# Editing a nanobody against imidazole glycerol phosphate synthase

Let's begin with a phenylalanine. It sits on a strand of our target, imidazole glycerol phosphate synthase from Candidatus Nasuia deltocephalinicola, with nanobody side chains gathered around it. Every structure and binding effect here is inferred by computation rather than observed.

The target: MINVGIVDFGFGNLKSIIQILKKIKIDLNIYLINENFKNFKKIDKLIIPGQGFNYKWIFNFFKNNFHKFINLIINKTILGICVGKQVFFNKSEEFDSESLFLFKGNIKKFINNYFKNKIPNIGWKKVFFINNHFLLNNLNNSNNFYFSHSYYLIPFENNYTFGLTKNRICFSSIYIKNNIFLLQFHPEKSFKQGFLIFNNFFNWKI

The starting nanobody: QVQLQESGGGLVQAGGSLRLSCAASGSLASDTAMGWYRQAPGKQREFVAISVADLTNYAGSVKGRFTISRDNAKNTVYLQMNSLEPEDTAVYYCNVRNNGRKYWGQGTQVTVSA

Backbone model:
């Protein structure tokens, strides 16, 4: 029996995530975590979903509970999805910004060099797996996943990049450090490959 | 099974260049990751560079000085190392990730003298 918390920002892909969790052959208790949630000790695994341009909203959620969350999530198995990945890193101006500052890296926007316009990465893109990890078991050398994001990660510590993707720029699409599993793509929208990612996450023991 | 053979290491003065080669036996898909790690005496093995498809990634300490390339017809990955520094002294290991498995070469010594 695994107690899984899903951070509920009042929007996003919660239905898709819950539907996938119901298909996993592990007994799961699913808790939706909002600002009023009090049973953090009960949670074994945490999912931080994200949606596009919601960085500031997700940060404000953690800011209001920062000391509680940081102490609780250090030892838990964590899956950060899209924006839920990005809040773990510094911004380009981040020494003055309000972020978690857990990992070193630049979160940058996609731009079109010809028009200097911001162009999001939307659609199915290939993720090339460049290192082994339990979380990537039963997946091919590369797999297609669904992306929907305007910002990408260039980490300072490239040893923790486990997947690479190209959308004009080569970026870290999978980042794994210690107990924290961070995906730029949406496994909840990625069919069989997404299901395998979730299944590996719930079988992962630190 | 994949077997890896590195070559091209040696002794070089600081500011010099070396080119490492790693030939892989067996059949490898074009989306197989091939790359290089290094281990200095008393240190943990560290990432240097990786090539997969038309993508590359480099450790910050070598970016701009080292260039990874590969010849898929020969199942061979290369590391061109320019502007070598004494801190680059290490055993360099070829690495391949193929079908969820990781394979290592026996290593080749690179020594950069001041």
């Amino acid at each position: 029996m695994i107690n899984v918390g899903i951070v509920d920002f009042g929007f996003g892909n919660l239905k898709s995530i819950i539907q996938i969790l119901k298909k996993i052959k592990i007994d799961l208790n699913i808790y939706l975590i909002n600002e009023n949630f009090k049973n953090f000790k009960k949670i074994d695994k945490l999912i931080i979903p994200g949606q596009g341009f919601n960085y500031k909203w997700i940060f404000n959620f953690f800011k209001n509970n920062f000391h509680k969350f940081i102490n609780l999530i250090i030892n838990k198995t964590i899956l950060g999805i899209c924006v839920g990945k990005q809040v773990f890193f510094n911004k380009s101006e981040e020494f003055d910004s309000e972020s978690l500052f857990l990992f070193k890296g630049n979160i940058k926007k996609f731009i079109n060099n010809y028009f200097k316009n911001k162009i999001p990465n939307i659609g199915w893109k290939k993720v090339f797996f460049i290192n082994n990890h339990f979380l990537l078991n039963n997946l091919n050398n590369s797999n297609n996943f669904y992306f929907s994001h305007s910002y990408y990660l260039i980490p300072f510590e490239n040893n923790y990049t486990f997947g690479l993707t190209k959308n004009r720029i080569c970026f870290s699409s999978i980042y794994i450090k210690n107990n924290i599993f961070l995906l730029q793509f949406h496994p909840e929208k990625s069919f069989k490959q997404g299901f395998l990612i979730f299944n590996n996450f719930f079988n992962w023991k630190i | 099974q994949v077997q890896l053979q590195e070559s091209g290491g040696g002794l070089v003065q600081a500011g010099g260049s070396l080119r490492l080669s790693c030939a892989a036996s067996g059949s490898l898909a074009s989306d197989t990751a091939m790359g290089w790690y290094r281990q200095a005496p008393g240190k943990q093995r560290e990432f240097v560079a990786i090539s997969v498809a038309d993508l590359t990634n480099y450790a910050g300490s070598v970016k701009g000085r080292f260039t990874i390339s590969r010849d898929n017809a020969k199942n061979t990955v290369y590391l061109q190392m320019n502007s070598l520094e004494p801190e680059d002294t290490a055993v360099y290991y070829c690495n391949v990730r193929n079908n969820g498995r990781k394979y290592w070469g026996q290593g080749t010594q690179v020594t950069v003298s001041a």

Numbering runs sequentially along each chain. The binder's CDR2 loop covers that phenylalanine, Phe128, and the target's nearby Leu164, Lys166 and Cys170. CDR1 meets target Asn141 and Ser142, CDR3 follows Phe129 through Asn132, and the framework reaches Asn158 and Asn159. Each step edits the baseline, our best design so far.

## Step 1: D31Y

D31Y, in CDR1, brings a large predicted loss. The aspartate hydrogen-bonds to target Asn141 and Ser142 and rests against Phe128. With tyrosine, the binder cannot be placed reliably, perhaps because the ring crowds this polar spot.

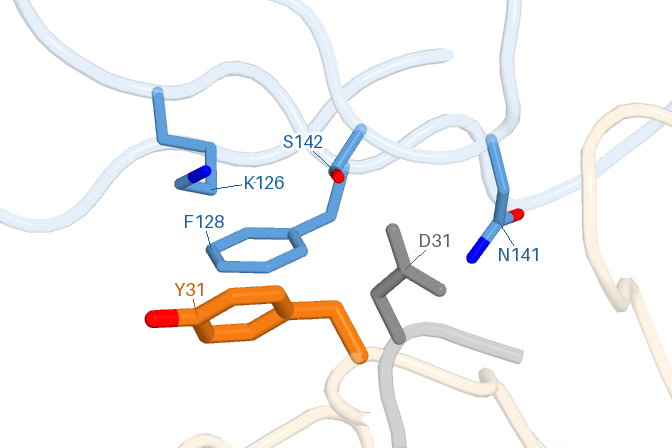
D31Y, with the old side chain gray, the new one orange, and target Lys126, Phe128, Asn141 and Ser142 blue. The close-ups each come from a single predicted structure, whose polar contacts are dashed; some don't hold up in repeat predictions, and the text doesn't count them.

## Step 2: N57D, A59S, N99T

With N57D and A59S in CDR2 and N99T in CDR3, the design ranks lower. All three positions keep their respective target partners, Leu164, Asn158 and Asn141. Binder Tyr37 gains a hydrogen bond to target Asn131, while binder Arg97 stops packing against Asn132. These shifts don't clearly explain the decline.

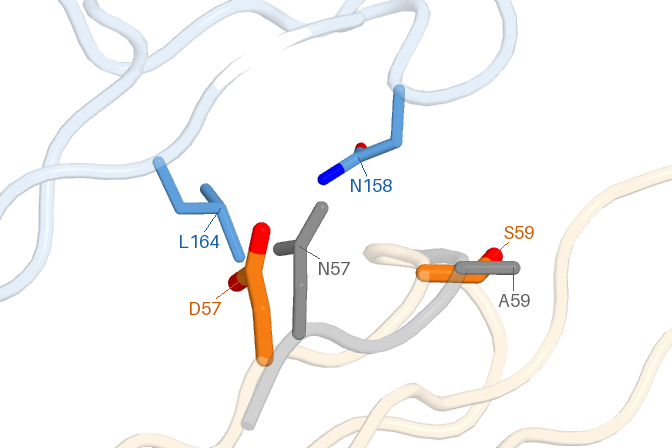
N57D and A59S beside target Asn158 and Leu164.

## Step 3: D54S

Predicted affinity falls with D54S. Neutral serine cannot keep this CDR2 aspartate's salt bridge to target Lys166, a plausible cost. Elsewhere, some contacts with target Ile130 and Asn132 disappear, although binder Tyr37 gains a hydrogen bond.

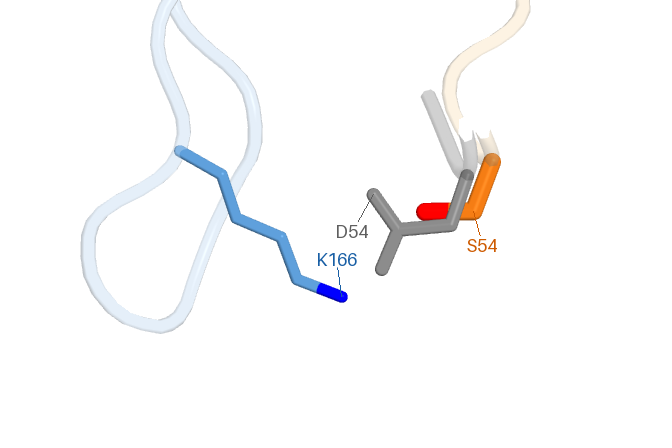
D54S beside target Lys166.

## Step 4: D31N, L55Q, A59L

Combine D31N, L55Q and A59L, and the modelled interface deteriorates sharply, leaving no dependable pose. Binder Leu55 normally lies among target Phe128, Leu164, Thr165, Lys166 and Cys170. Glutamine may be too polar there, but we cannot separate that from the other edits.

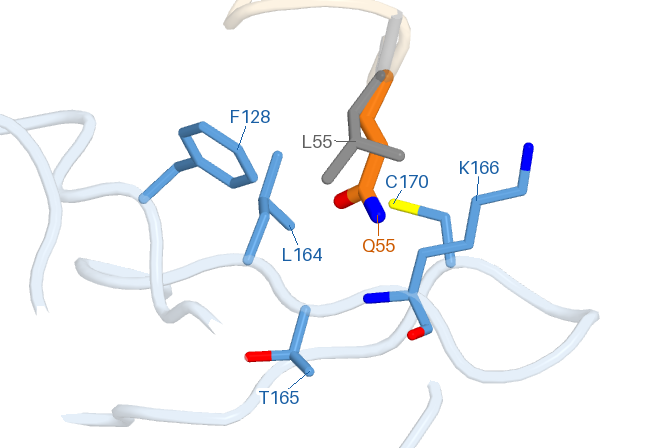
L55Q, overlaid on the baseline pose, among target Phe128, Leu164, Lys166 and Cys170.

## Step 5: D31N, R97W, N98S

The variant carrying D31N, R97W and N98S is predicted to bind far more weakly. In the baseline, binder Asp31 and Asn98 hydrogen-bond to target Asn141, while Arg97 bonds to target Asn131 and Asn132. Disturbing them together may explain why no convincing complex emerges.

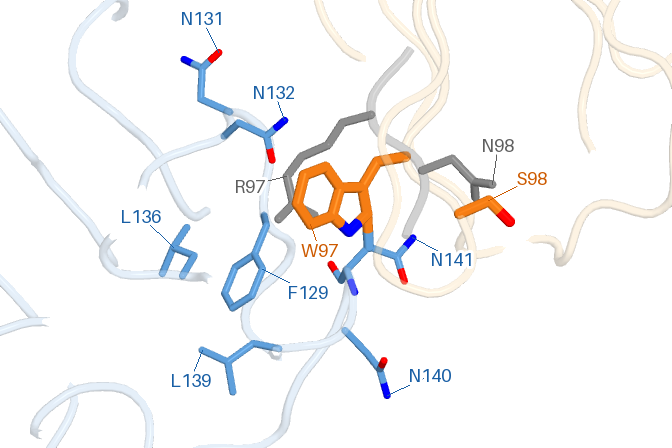
R97W and N98S near target Phe129, Asn131, Asn132 and Asn141.

## Step 6: V52F

V52F ranks far lower. The CDR2 valine nestles against target Phe128, and you might expect two rings to stack. Yet the binder's placement becomes uncertain, suggesting too little room for phenylalanine.

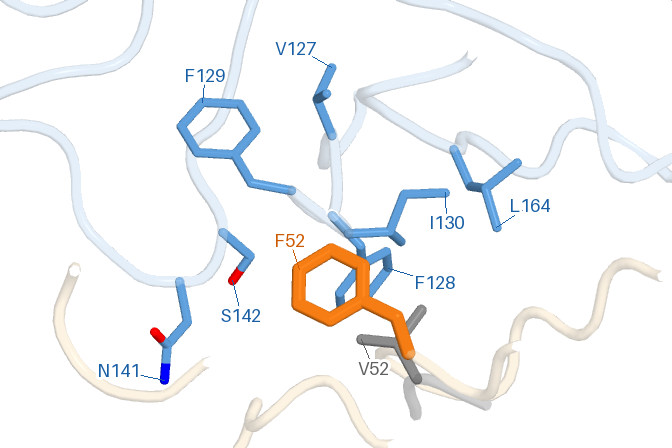
V52F, overlaid on the baseline pose, near target Phe128, Ile130 and Leu164.

## Step 7: D54G, N57D, Y58H

Editing CDR2 with D54G, N57D and Y58H produces a large predicted loss. Binder Asp57 gains a hydrogen bond to target Asn158, but position 58 loses its backbone bond there. The salt bridge to target Lys166 also goes, as does binder Leu55's contact with Leu164. Glycine may loosen the loop, though its effect isn't isolated.

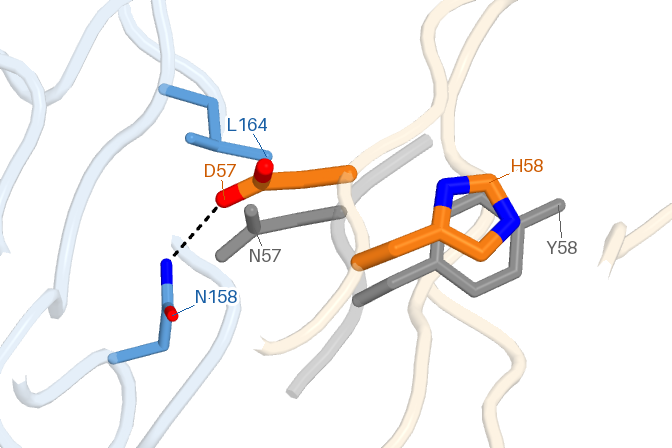
N57D and Y58H beside target Asn158 and Leu164.

## Step 8: G100A

G100A leaves predicted affinity about the same. This CDR3 position hydrogen-bonds to target Asn132 through its backbone, which alanine also does. The methyl group seems tolerated, but the baseline keeps glycine.

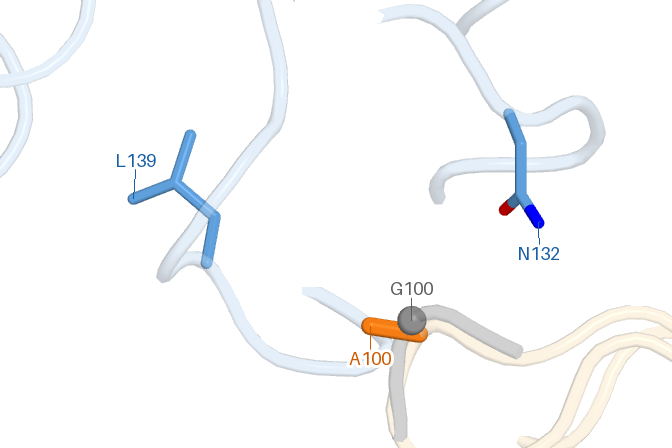
G100A near target Asn132 and Leu139.

## Step 9: V52Y, R97N, R101Y

Predicted affinity falls steeply with V52Y, R97N and R101Y, and no trustworthy pose remains. Binder Arg101 only grazes target Asn132, so likelier causes are another ring beside target Phe128 or the shortened reach at position 97.

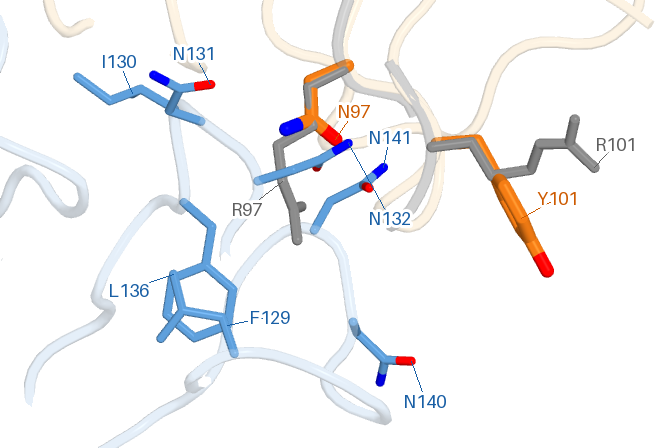
R97N and R101Y, overlaid on the baseline pose, along target Phe129 through Asn132.

## Step 10: T32S, L55V, N57D

With T32S, L55V and N57D, the modelled interface improves. Binder Ser32, like threonine, only brushes target Asn141. The smaller Val55 releases target Thr165 but keeps the rest of that largely hydrophobic patch. Asp57 stays against target Leu164, adding contact with Cys170 and a hydrogen bond to Asn158.

Hydrogen bonds involving backbone atoms appear at target Phe129, Ser142 and Asn159. Meanwhile the binder loses Asp54's salt bridge, Tyr58's bond to Asn158 and Arg97's packing against Asn132. The interface may be settling differently, and no single edit earns the credit. All three enter the baseline.

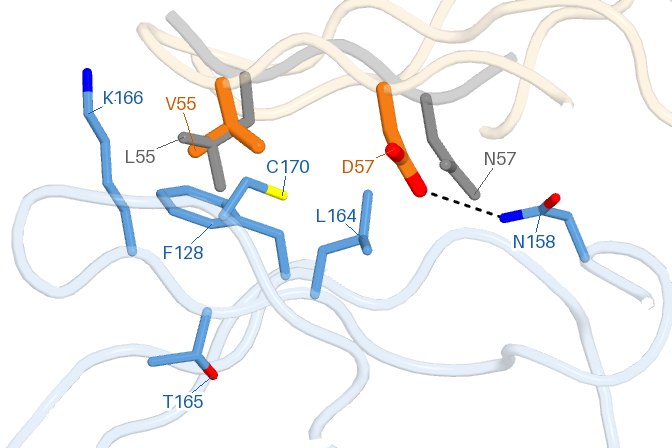
L55V and N57D among target Phe128, Asn158, Leu164, Lys166 and Cys170.

## Step 11: D31E, N98D, G100A

Together, D31E, N98D and G100A rank far lower, with no reliable placement. Longer glutamate may upset Asp31's hydrogen bonds to target Asn141 and Ser142, while binder Asp98 adds negative charge nearby. G100A, neutral alone earlier, is a less likely cause.

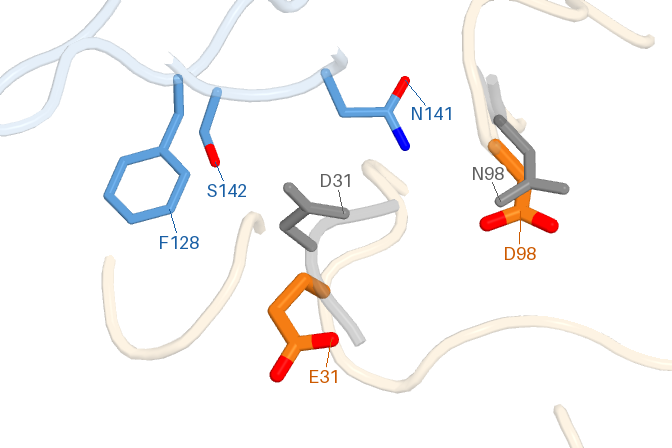
D31E and N98D, overlaid on the baseline pose, near target Phe128, Asn141 and Ser142.

## Step 12: V52D, D54T, R101L

V52D, D54T and R101L give a large predicted loss, and the pose is unresolved. Putting a charge where valine meets target Phe128 is probably costly. Replacing binder Asp54, whose backbone bonds to target Lys166, could contribute too.

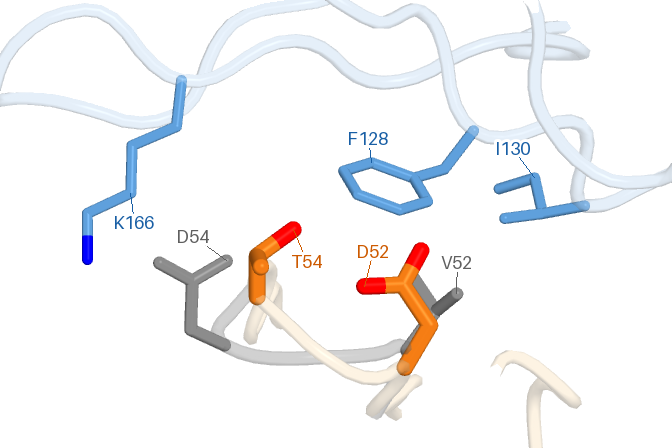
V52D and D54T, overlaid on the baseline pose, near target Phe128, Ile130 and Lys166.

## Step 13: A53L, R97W, G100N

After A53L, R97W and G100N, the modelled interface deteriorates badly. Each edit enlarges a residue already touching the target, at Phe128, Phe129 and Asn132 respectively. Crowding could be why the binder finds no clear position.

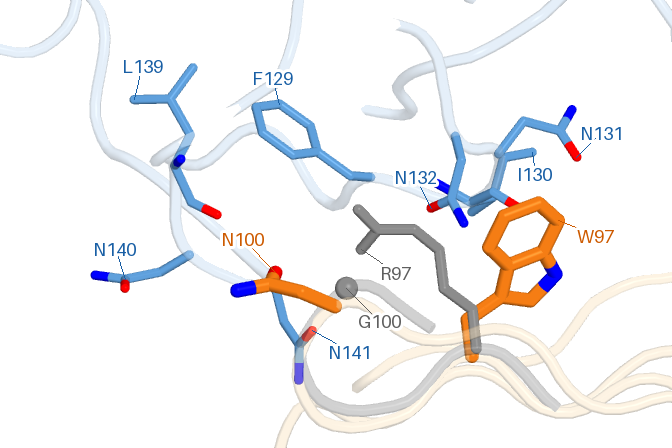
R97W and G100N, overlaid on the baseline pose, along target Phe129 through Asn132.

## Step 14: D54I

With D54I alone, the nanobody is predicted to bind much more weakly. The baseline aspartate holds target Lys166 through a backbone hydrogen bond, which isoleucine could in principle keep. That contact doesn't explain why the pose becomes unreliable.

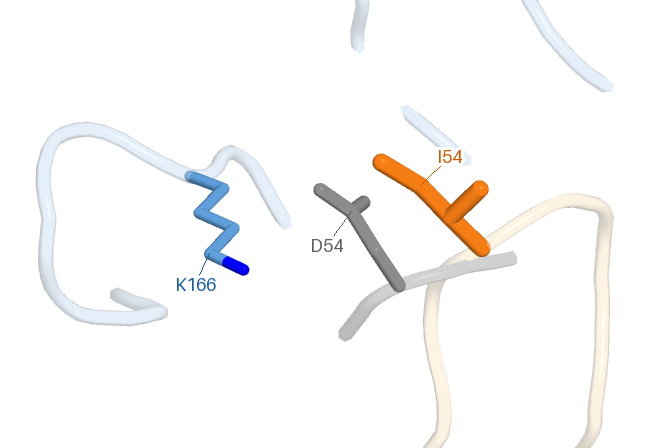
D54I beside target Lys166.

## Step 15: D54H

D54H sends predicted affinity far down, leaving no credible pose in which to assess the bond to target Lys166. Perhaps aspartate's charge or its influence on loop shape matters even without a steady salt bridge.

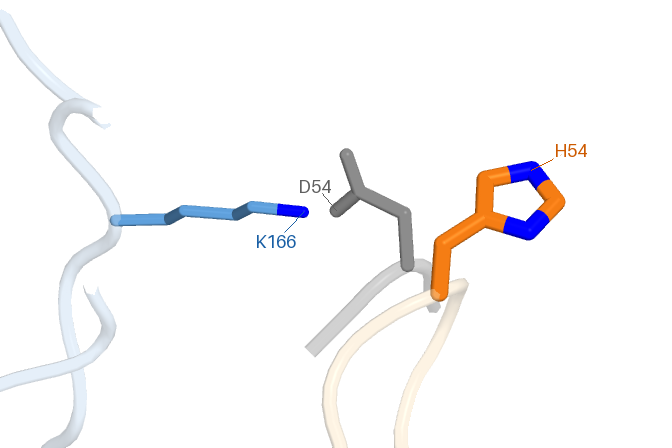
D54H beside target Lys166.

## Step 16: A53I, R97Y, G100L

The combination of A53I, R97Y and G100L ranks much lower and cannot be placed with confidence. Bulky residues replace the small ones meeting target Phe128 and Asn132, and a ring replaces flexible arginine. Crowding is plausible, but we can't say where.

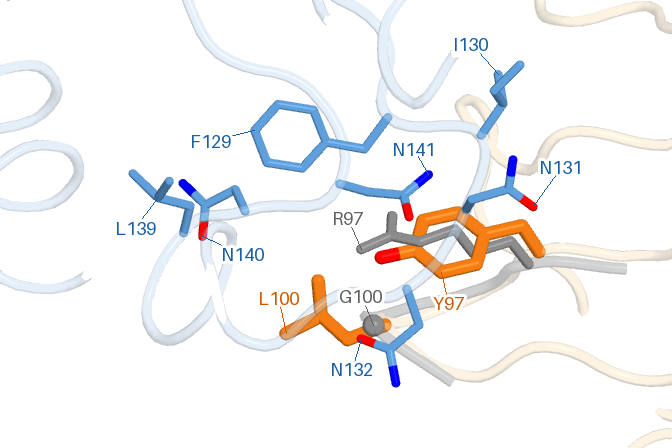
R97Y and G100L near target Phe129 through Asn132 and Asn141.

## Step 17: R97L

R97L delivers a predicted gain and joins the baseline. Leucine gives up arginine's hydrogen bonds to target Phe129 and Asn132, but keeps the packing along Phe129 through Asn131 and extends it to Asn132 and Asn141. A compact nonpolar fit may outweigh those bonds.

Binder Asp31 leaves target Phe128 and now bonds to Asn141 through its own backbone, while binder Asn99 loses its bond to that asparagine.

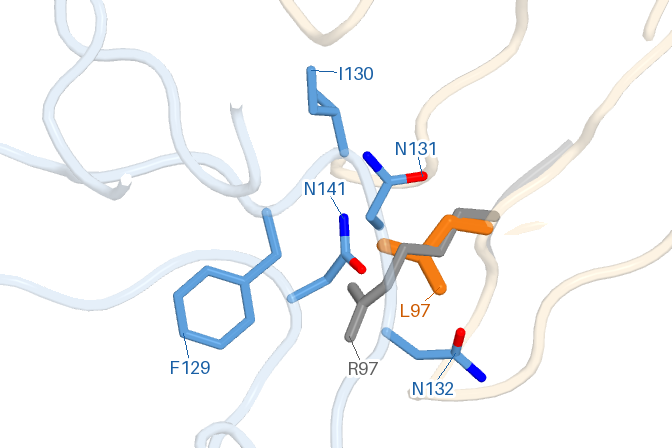
R97L among target Phe129, Ile130, Asn131, Asn132 and Asn141.

## What this target wants

The best design carries T32S, L55V, N57D and R97L. It ranks far higher than the start, with a confidently predicted interface.

Its sequence: QVQLQESGGGLVQAGGSLRLSCAASGSLASDSAMGWYRQAPGKQREFVAISVADVTDYAGSVKGRFTISRDNAKNTVYLQMNSLEPEDTAVYYCNVLNNGRKYWGQGTQVTVSA

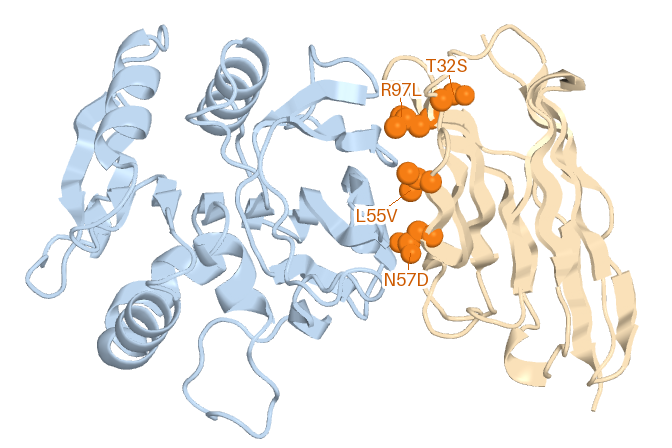
The final complex, with the target pale blue, the binder pale orange and the edited side chains as orange spheres.

So what do the predictions favor? Around target Phe128, they favor compact nonpolar side chains: binder Val52, Ala53 and Val55. Along target Phe129 through Asn132, they prefer leucine to arginine at binder position 97, with the binder's Ala33 and Ile50 also covering Ile130.

Polar contacts complete the modelled interface. Binder Asp31 bonds to target Asn141 and Ser142, and binder Tyr37, Gly100 and Lys102 to the loop bearing Asn131 and Asn132. The backbones of framework Arg45 and Phe47 hold target Asn159.

The predictions also favor keeping aspartate at binder positions 31 and 54, although Asp54 has no clear final contact. Asp57, against target Leu164, is supported only alongside T32S and L55V. They argue against rings at 31, 52 and 54 and, less certainly because the edits come in groups, against charge at 52, polarity at 55, bulk at 53 or 100, and aromatics at 97.